The starting design is a 113-residue nanobody (VHH) modelled against BrxF, a P-loop-containing protein of the BREX-3 system in Clostridia. All structures and binding outcomes here are computed predictions, not experimental measurements.

Target sequence: MGRIIQYRLLQSENQTGLMRPVVYCDEKYCESLQQVSLNEKMAALLIKIKPERRTMRLERCFQEVLTNIPENSCIRDFDVLFNPAYKIDVLQLLTVANRSKSFSVLWPGTVADGKLVYAEDGYADYKEYDVEQYDITCVV

Starting nanobody: QVQLQESGGGLVQAGGSLRLSCAASGNISRISLMGWYRQAPGKEREFVAAIFLSGSRIYADSVKGRFTISRDNAKNTVYLQMNSLKPEDTAVYYCASNFGEYWGQGTQVTVSS

This is the structural model for those sequences.
């Protein structure tokens, strides 16, 4: 079950008891971490692929990018994953990937009412994620 | 149906500047990812720049430091400020969304030496 905790409490938590990945909701909480922007790296791979083939290649592209980033990086700027044509659950993708590579993420949207929110109502890539439904620690 | 309309192309001397605009319209959800591609005669279409609703920006290496992408969300419009133009920037510039899922008809940019 996912949790939302305040940043000041993160330092007092038993690190082995946190559900991973840790999802930061404010850039100031990741300033000391090595940050890696995903949009640019993913775009470099996806642009070479015909649009109609991108959905079937997406996860392979993502794993290729992950292979080349440092362990314990904070992944940021992953808006590219929210394209509705890919028909993926972005938080699930990140949670599964974290089983084999340690990283945290900086959420590219907002948090409200127990939900991580990407984009705004009326946009094609708008999405809400109920934090309690995912194995994550959301930090506000 | 989404329509993308480019404007602002033209003829300019090397070292000059142009500002391209792309207005999106239609009866579908607003577009979060917008950007620019270009195609010179006899060459493949290449990526130039993109901007997400979040403000995250991507540039091709060939234009970094010279071109700036921005957006006005209220107008559903994206802009490409092109500075320090070179003859090799001569191309038809296309507005695109979601890395080429929707395309405009293009606007010609010609940079003379």
């Amino acid at each position: 079950m996912g949790r939302i905790i305040q940043y000041r409490l993160l330092q007092s938590e038993n690190q082995t008891g946190l559900m991973r990945p840790v999802v930061y909701c404010d850039e100031k909480y990741c300033e000391s971490l090595q940050q890696v922007s995903l949009n640019e790296k993913m775009a470099a791979l996806l642009i070479k692929i015909k649009p109609e083939r991108r959905t079937m290649r997406l996860e392979r592209c993502f794993q290729e990018v992950l292979t080349n980033i440092p362990e314990n990086s904070c992944i940021r700027d992953f808006d590219v994953l929210f394209n509705p044509a890919y028909k993926i659950d972005v938080l699930q993708l990140l949670t599964v990937a974290n089983r084999s590579k340690s990283f945290s993420v900086l959420w590219p949207g907002t948090v409200a009412d127990g939900k991580l929110v990407y984009a705004e109502d009326g946009y094609a890539d708008y999405k809400e994620y109920d934090v309690e439904q995912y194995d994550i620690t959301c930090v506000v | 149906q989404v329509q993308l309309q480019e404007s602002g192309g033209g003829l300019v001397q090397a070292g000059g500047s142009l500002r391209l605009s792309c207005a999106a319209s239609g009866n579908i959800s607003r577009i979060s990812l917008m950007g620019w591609y270009r195609q010179a005669p006899g060459k493949e279409r290449e990526f130039v720049a993109a901007i997400f609703l979040s403000g995250s920006r991507i540039y091709a290496d060939s234009v970094k430091g010279r071109f700036t992408i921005s957006r006005d969300n209220a107008k559903n419009t994206v802009y490409l400020q092109m500075n320090s133009l070179k003859p090799e920037d001569t191309a038809v510039y296309y507005c695109a969304s979601n890395f080429g899922e929707y395309w405009g008809q293009g606007t010609q940019v010609t940079v003379s030496s």

Numbering runs sequentially along each chain, without an antibody numbering scheme. In CDR2, F52 rests against target N39, D79 and V80, L53 against target Y123, and I58 against target N39 and E40. Binder S54 and S56 hydrogen-bond to target D79 and N39, respectively. In CDR3, F99 meets target A43 and makes a backbone hydrogen bond to target R54. CDR1 residue S32 touches target D125. From the framework, F47 contacts target I47, and K64 forms a salt bridge with target E40.

Each design mutates the baseline, the best sequence so far.

## Design 1

Problem: Is the N98S/E101I variant predicted to bind more or less avidly than the baseline?

Solution: Far less avidly. In the baseline, both CDR3 residues graze target N83, and N98 also grazes target R54. The variant has no reliable pose, so neither new contacts nor individual blame can be assigned.

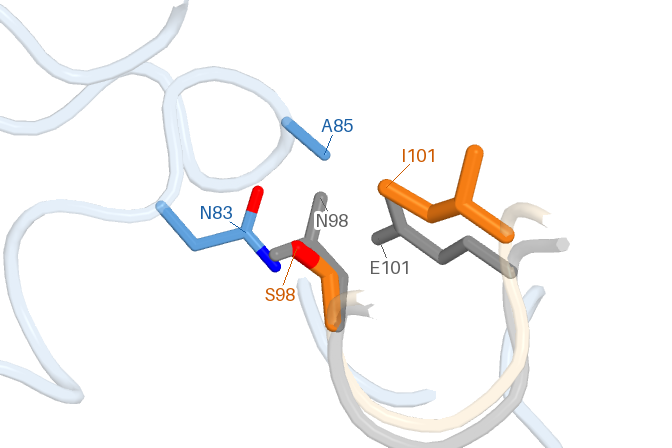
N98S/E101I is laid onto the earlier pose near target N83 and A85, with old side chains gray, new ones orange and target residues blue. Only one of the repeated predictions is pictured each time, with dashes for its possible hydrogen bonds; the text follows the consensus of the predictions, so the two can differ.

## Design 2

Problem: Does S32N/I58S weaken predicted binding?

Solution: No, it looks about the same, and the baseline stays. Binder N32 trades target D125 for P84 and a hydrogen bond to N83. Binder S58 hydrogen-bonds to target N39 but gives up E40. The pose shifts, adding a salt bridge from binder E44 to target K48 while losing contacts with target V80 and Y123. Gains and losses may cancel.

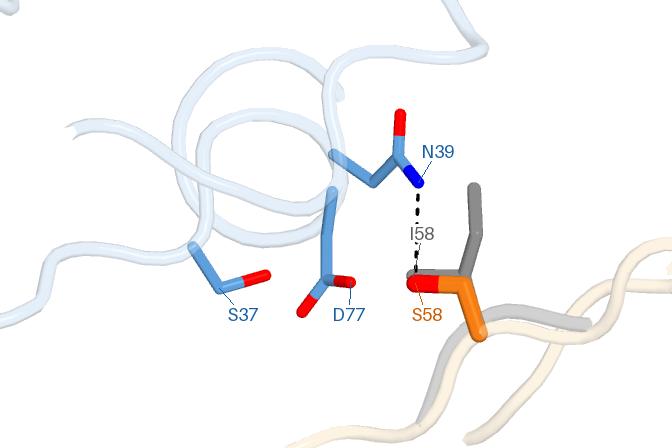
I58S is shown near target S37, N39 and D77, with the old binder laid onto the new pose.

## Design 3

Problem: Is L53V/N98W expected to bind the target more tightly?

Solution: No, far more weakly. The shorter binder V53 loses target Y123, while the bulky W98 settles against target N83 and P84. The nanobody moves, losing S54's hydrogen bond to target D79 and I58's packing. The new aromatic contact apparently cannot offset the disruption to CDR2.

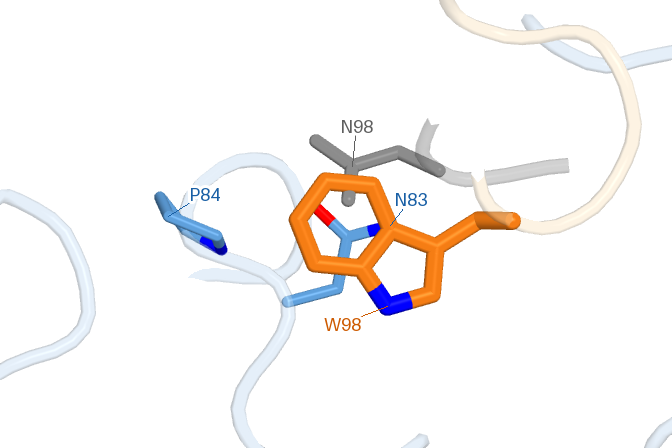
N98W is shown beside target N83 and P84.

## Design 4

Problem: Is the effect of S56N/E101L on predicted affinity positive, negative or null?

Solution: Strongly negative. The mutations replace a serine bonded to target N39 and a glutamate skirting target N83. No dependable pose emerges to show which matters more.

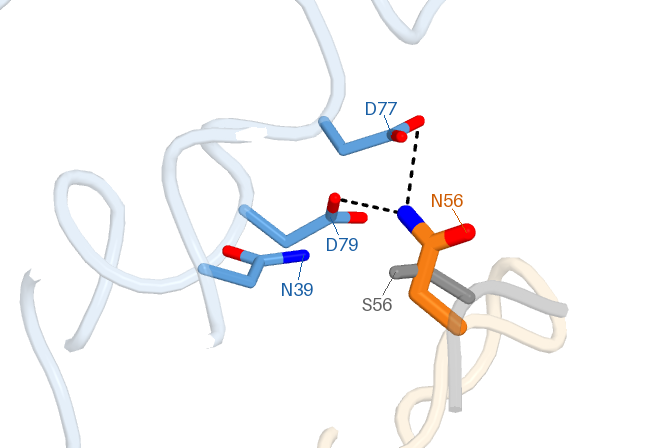
S56N is shown with target N39, D77 and D79.

## Design 5

Problem: How does S56N alone affect the modelled bound state?

Solution: It is destabilised. Binder N56 hydrogen-bonds to target D79 instead of N39, and Y37 replaces F47 against target I47. The longer amide may fit this polar patch less well than serine. The loss is milder than in design 4, suggesting that E101L added harm there.

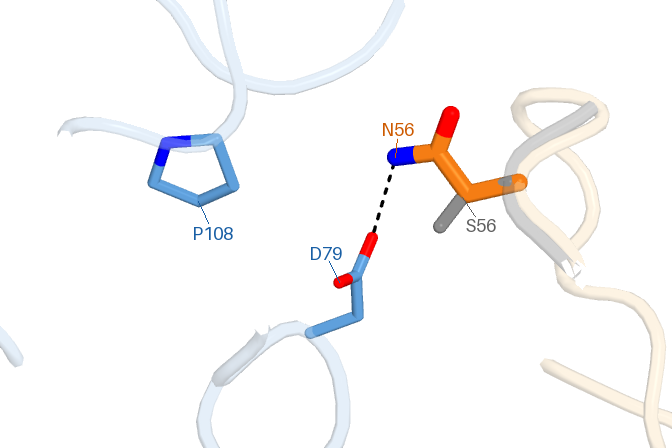
S56N is shown near target D79 and P108, with the old binder laid onto the new pose.

## Design 6

Problem: Is R30G predicted to bind more or less avidly than the baseline?

Solution: More avidly, and it becomes the baseline. In CDR1, arginine only brushes target A124, and glycine only brushes target P84 and A124. These contacts do not explain the gain, though glycine may let the loop relax. In the new baseline, binder S56 hydrogen-bonds to target D79, and N98 makes a backbone hydrogen bond to target R54.

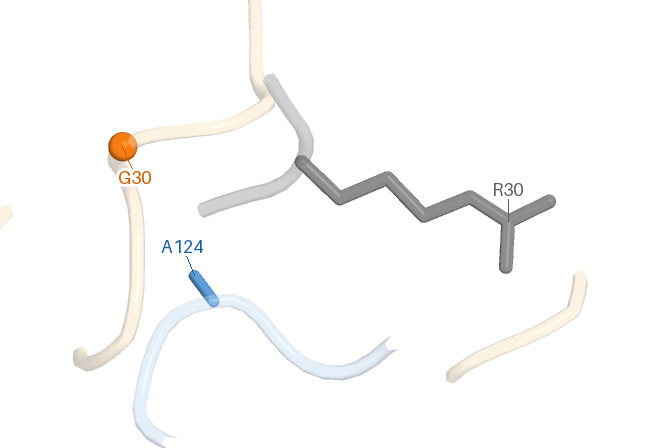
R30G is shown near target A124, with the old binder laid onto the new pose.

## Design 7

Problem: Does S56N/E101Q weaken predicted binding?

Solution: Yes, greatly. Binder N56 keeps a hydrogen bond to target D79 and adds one to D77, while Q101 loses the glutamate's light contacts with target P51, N83 and A85. An extra hydrogen bond does not guarantee a better design.

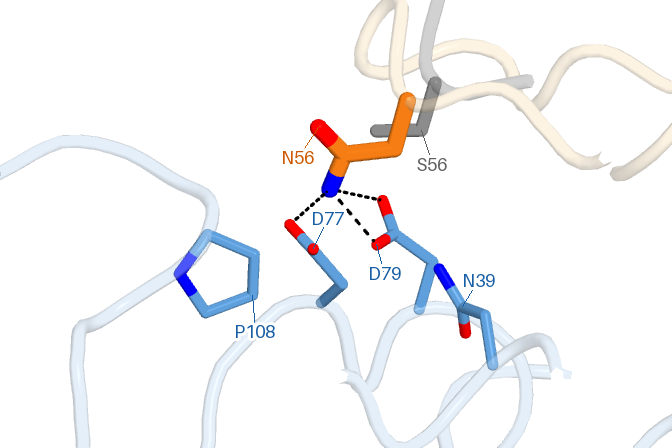
S56N is shown among target N39, D77, D79 and P108.

## Design 8

Problem: Is S56E/N98S expected to bind more tightly?

Solution: No, much more weakly. Binder E56 hydrogen-bonds to target N39 but brings a negative charge close to target D77, which is probably repulsive. Binder S98 bonds through the backbone to target N83 instead of R54. The pose shifts, and S54 loses its bond to target D79. Either mutation could be responsible.

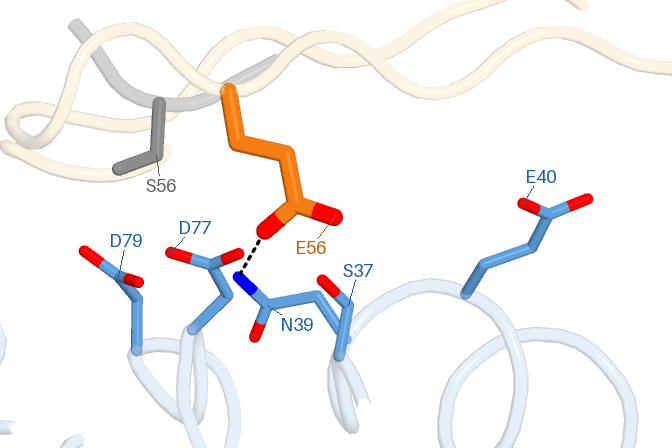
S56E is shown with target S37, N39, E40, D77 and D79.

## Design 9

Problem: Is the effect of N98G on predicted affinity positive, negative or null?

Solution: Strongly negative. Binder position 98 loses its backbone bond to target R54, the pose shifts, and hydrogen bonds from binder S56 and N73 to target D79 and Y123 disappear. Glycine can make backbone bonds too, so asparagine's side chain may be holding CDR3 in shape.

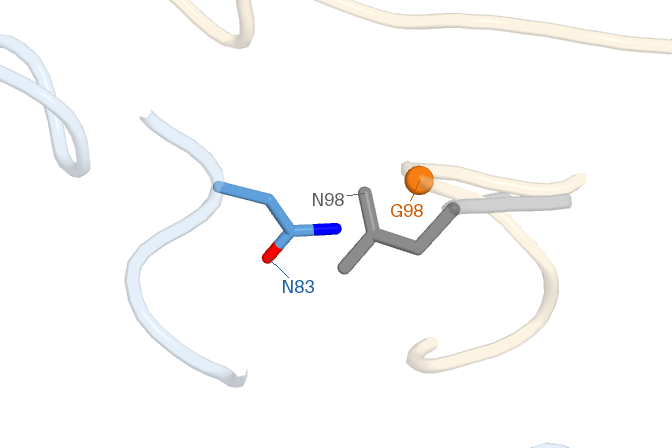
N98G is shown near target N83.

## Design 10

Problem: How does E101Q alone affect the modelled bound state?

Solution: It is destabilised. Binder Q101 rests on target P51 but no longer skims N83 and A85. CDR2 gains contacts with target A124 and Y118, yet binder I58 and K64 both lose target E40, and F47 loses target I47. The two side chains are similar in size, so the charge may help position the nanobody.

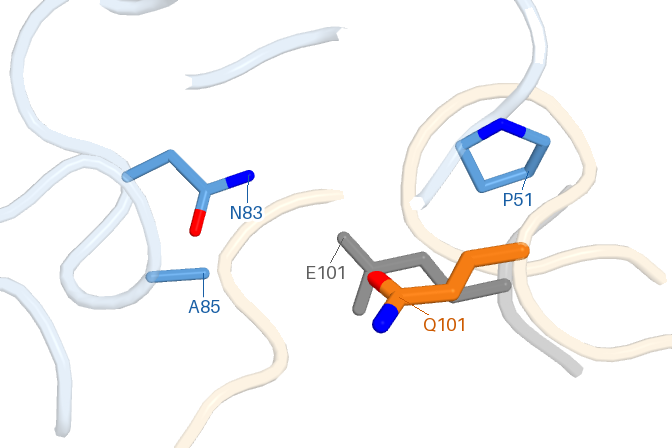
E101Q is shown with target P51, N83 and A85.

## Design 11

Problem: Is G30S/F52Y predicted to bind more or less avidly?

Solution: Far less avidly. Binder S30 hardly touches the target. Y52 still lies against target N39 and D79, but exchanges packing on V80 for a hydrogen bond to its backbone. Binder S56 loses target D79, and I58 and K64 lose target E40. The added hydroxyl may displace CDR2, although losing G30 could also matter.

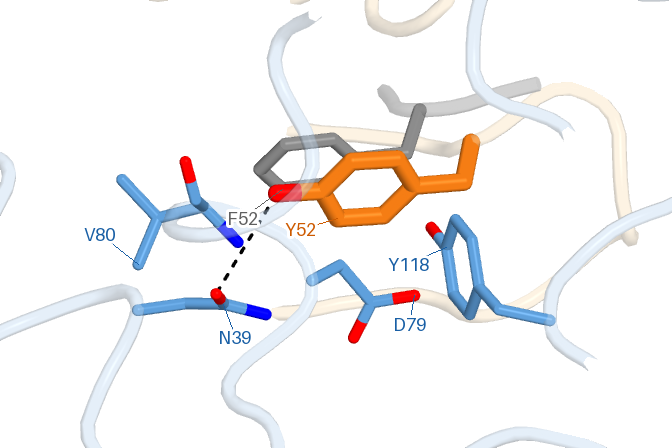
F52Y is shown among target N39, D79, V80 and Y118.

## Design 12

Problem: Does G100Q weaken predicted binding?

Solution: Yes, severely. Binder G100 only grazes target P51, yet the variant has no reliable pose. CDR3 may need glycine's small size or backbone freedom here.

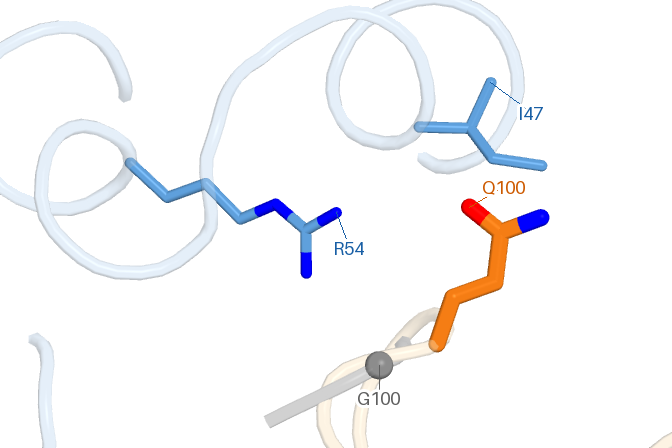
G100Q is shown near target I47 and R54.

## Design 13

Problem: Is L53G expected to bind more tightly?

Solution: No, far more weakly. Binder position 53 loses its packing on target Y123 and merely brushes D125. Contacts with target I47 and E40 go too. Together with design 3, this suggests that leucine's nonpolar reach to the tyrosine ring steadies the pose.

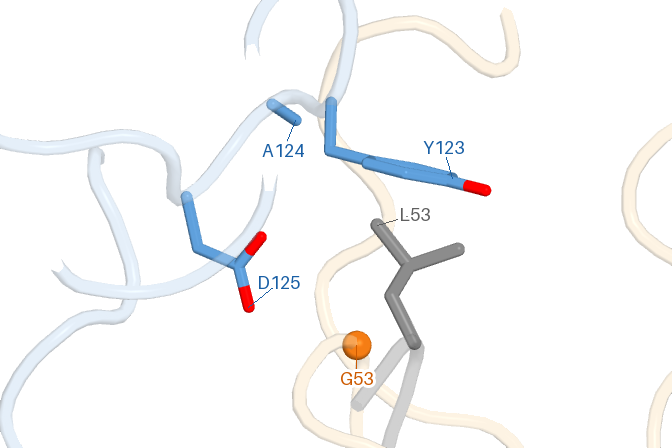
L53G is shown with target Y123, A124 and D125.

## Design 14

Problem: Is the effect of L33A on predicted affinity positive, negative or null?

Solution: Positive, and L33A joins R30G in the baseline. Neither side chain at this CDR1 position touches the target consistently, and binder N73 loses its hydrogen bond to target Y123. The contacts do not explain the gain, which may come from packing within the nanobody.

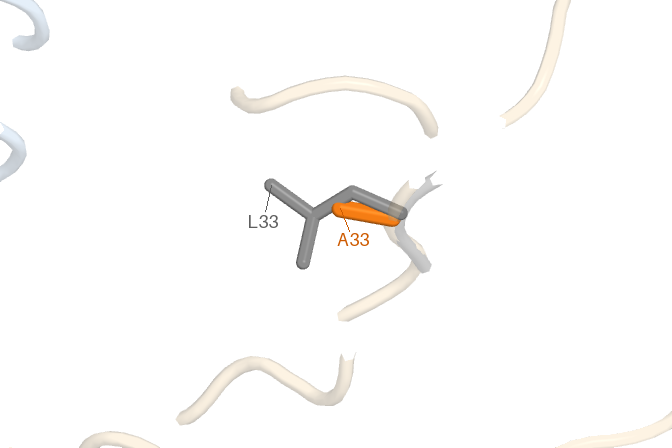
L33A is shown, with no target residue close enough to draw.

## Design 15

Problem: With L33A present, how does N98G affect the modelled bound state?

Solution: It is greatly destabilised. The baseline bonds to target R54 through N98's backbone, whereas the variant has no dependable pose. The preference for asparagine over glycine holds in both backgrounds.

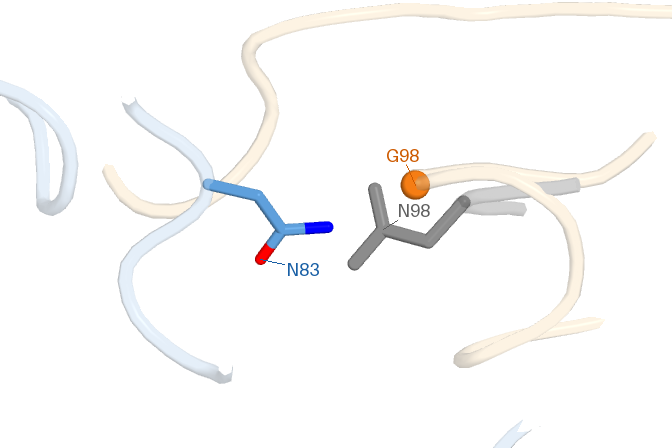
N98G is shown beside target N83.

## Design 16

Problem: Is Y59F/F99L predicted to bind more or less avidly?

Solution: More avidly, and both mutations enter the baseline. In CDR2, F59 only grazes target E40, as tyrosine does. In CDR3, L99 keeps the packing on target A43 and the backbone bond to R54, but drops phenylalanine's contact with target I47. Leucine may fit this helical surface more comfortably, though neither mutation is tested alone.

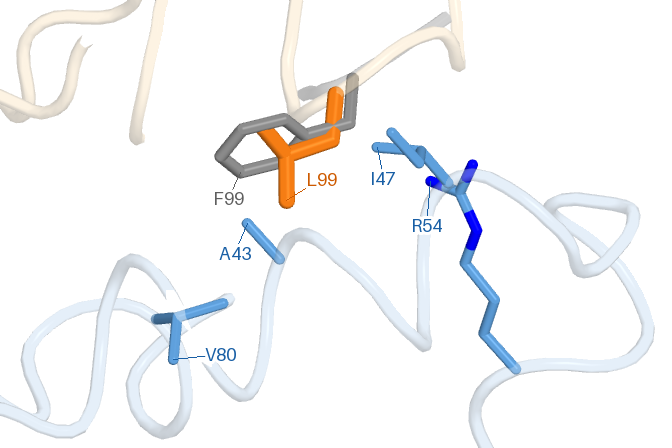
F99L is shown among target A43, I47, R54 and V80.

## Design 17

Problem: Does S54F weaken predicted binding?

Solution: Yes, greatly. Binder F54 gives up the hydrogen bond to target D79 and lies against target A119, E120 and Y123. The new packing apparently cannot replace a small hydroxyl paired with a carboxylate.

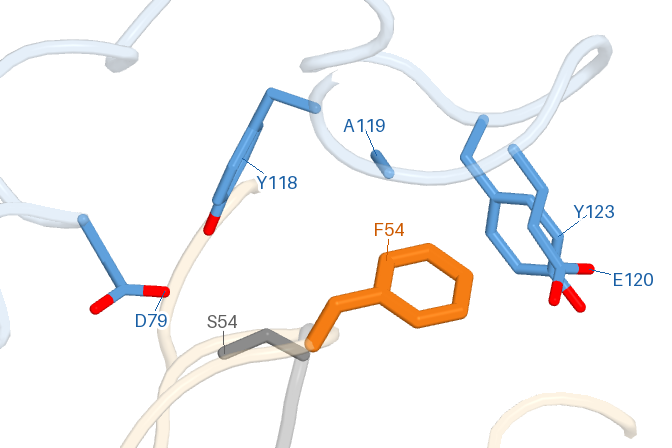
S54F is shown with target D79, Y118, A119, E120 and Y123.

## What the predictions favor

The best overall is design 16, carrying R30G/L33A/Y59F/F99L. It is predicted to bind far better than the starting nanobody, with a confidently modelled interface.

Final nanobody: QVQLQESGGGLVQAGGSLRLSCAASGNISGISAMGWYRQAPGKEREFVAAIFLSGSRIFADSVKGRFTISRDNAKNTVYLQMNSLKPEDTAVYYCASNLGEYWGQGTQVTVSS

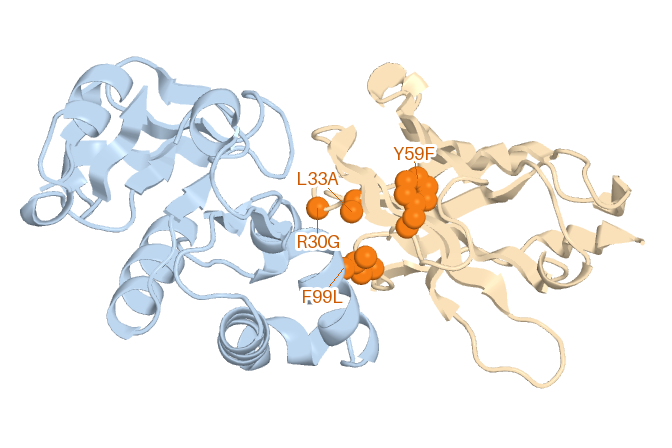
The final complex shows the target in pale blue and the binder in pale orange, with side chains changed from the start as orange spheres.

In CDR2, the predictions favor small hydroxyls facing the target's polar patch: S54 bonds to target D79, and S56 to target N39 and D79. Nonpolar side chains flank them, with F52 on target N39, D79 and V80, and L53 on target Y123. Binder I58 and the positive framework residue K64 hold target E40, and several weaker designs lose both contacts.

In CDR3, the predictions favor N98 and a nonpolar L99, both bonded through the backbone to target R54, with L99 against target A43. Next come a flexible G100 and an acidic E101, which in the final model rests on target P51 and hydrogen-bonds to N83. In CDR1, S32 touches target D125, and small residues are favored at 30 and 33, probably for indirect reasons.

The changes to avoid, on these predictions, are bulk at binder positions 54 and 100, a longer or acidic side chain at 56, a shorter one at 53, and replacement of N98 or E101. New contacts repeatedly fail to compensate for disturbing the existing ones.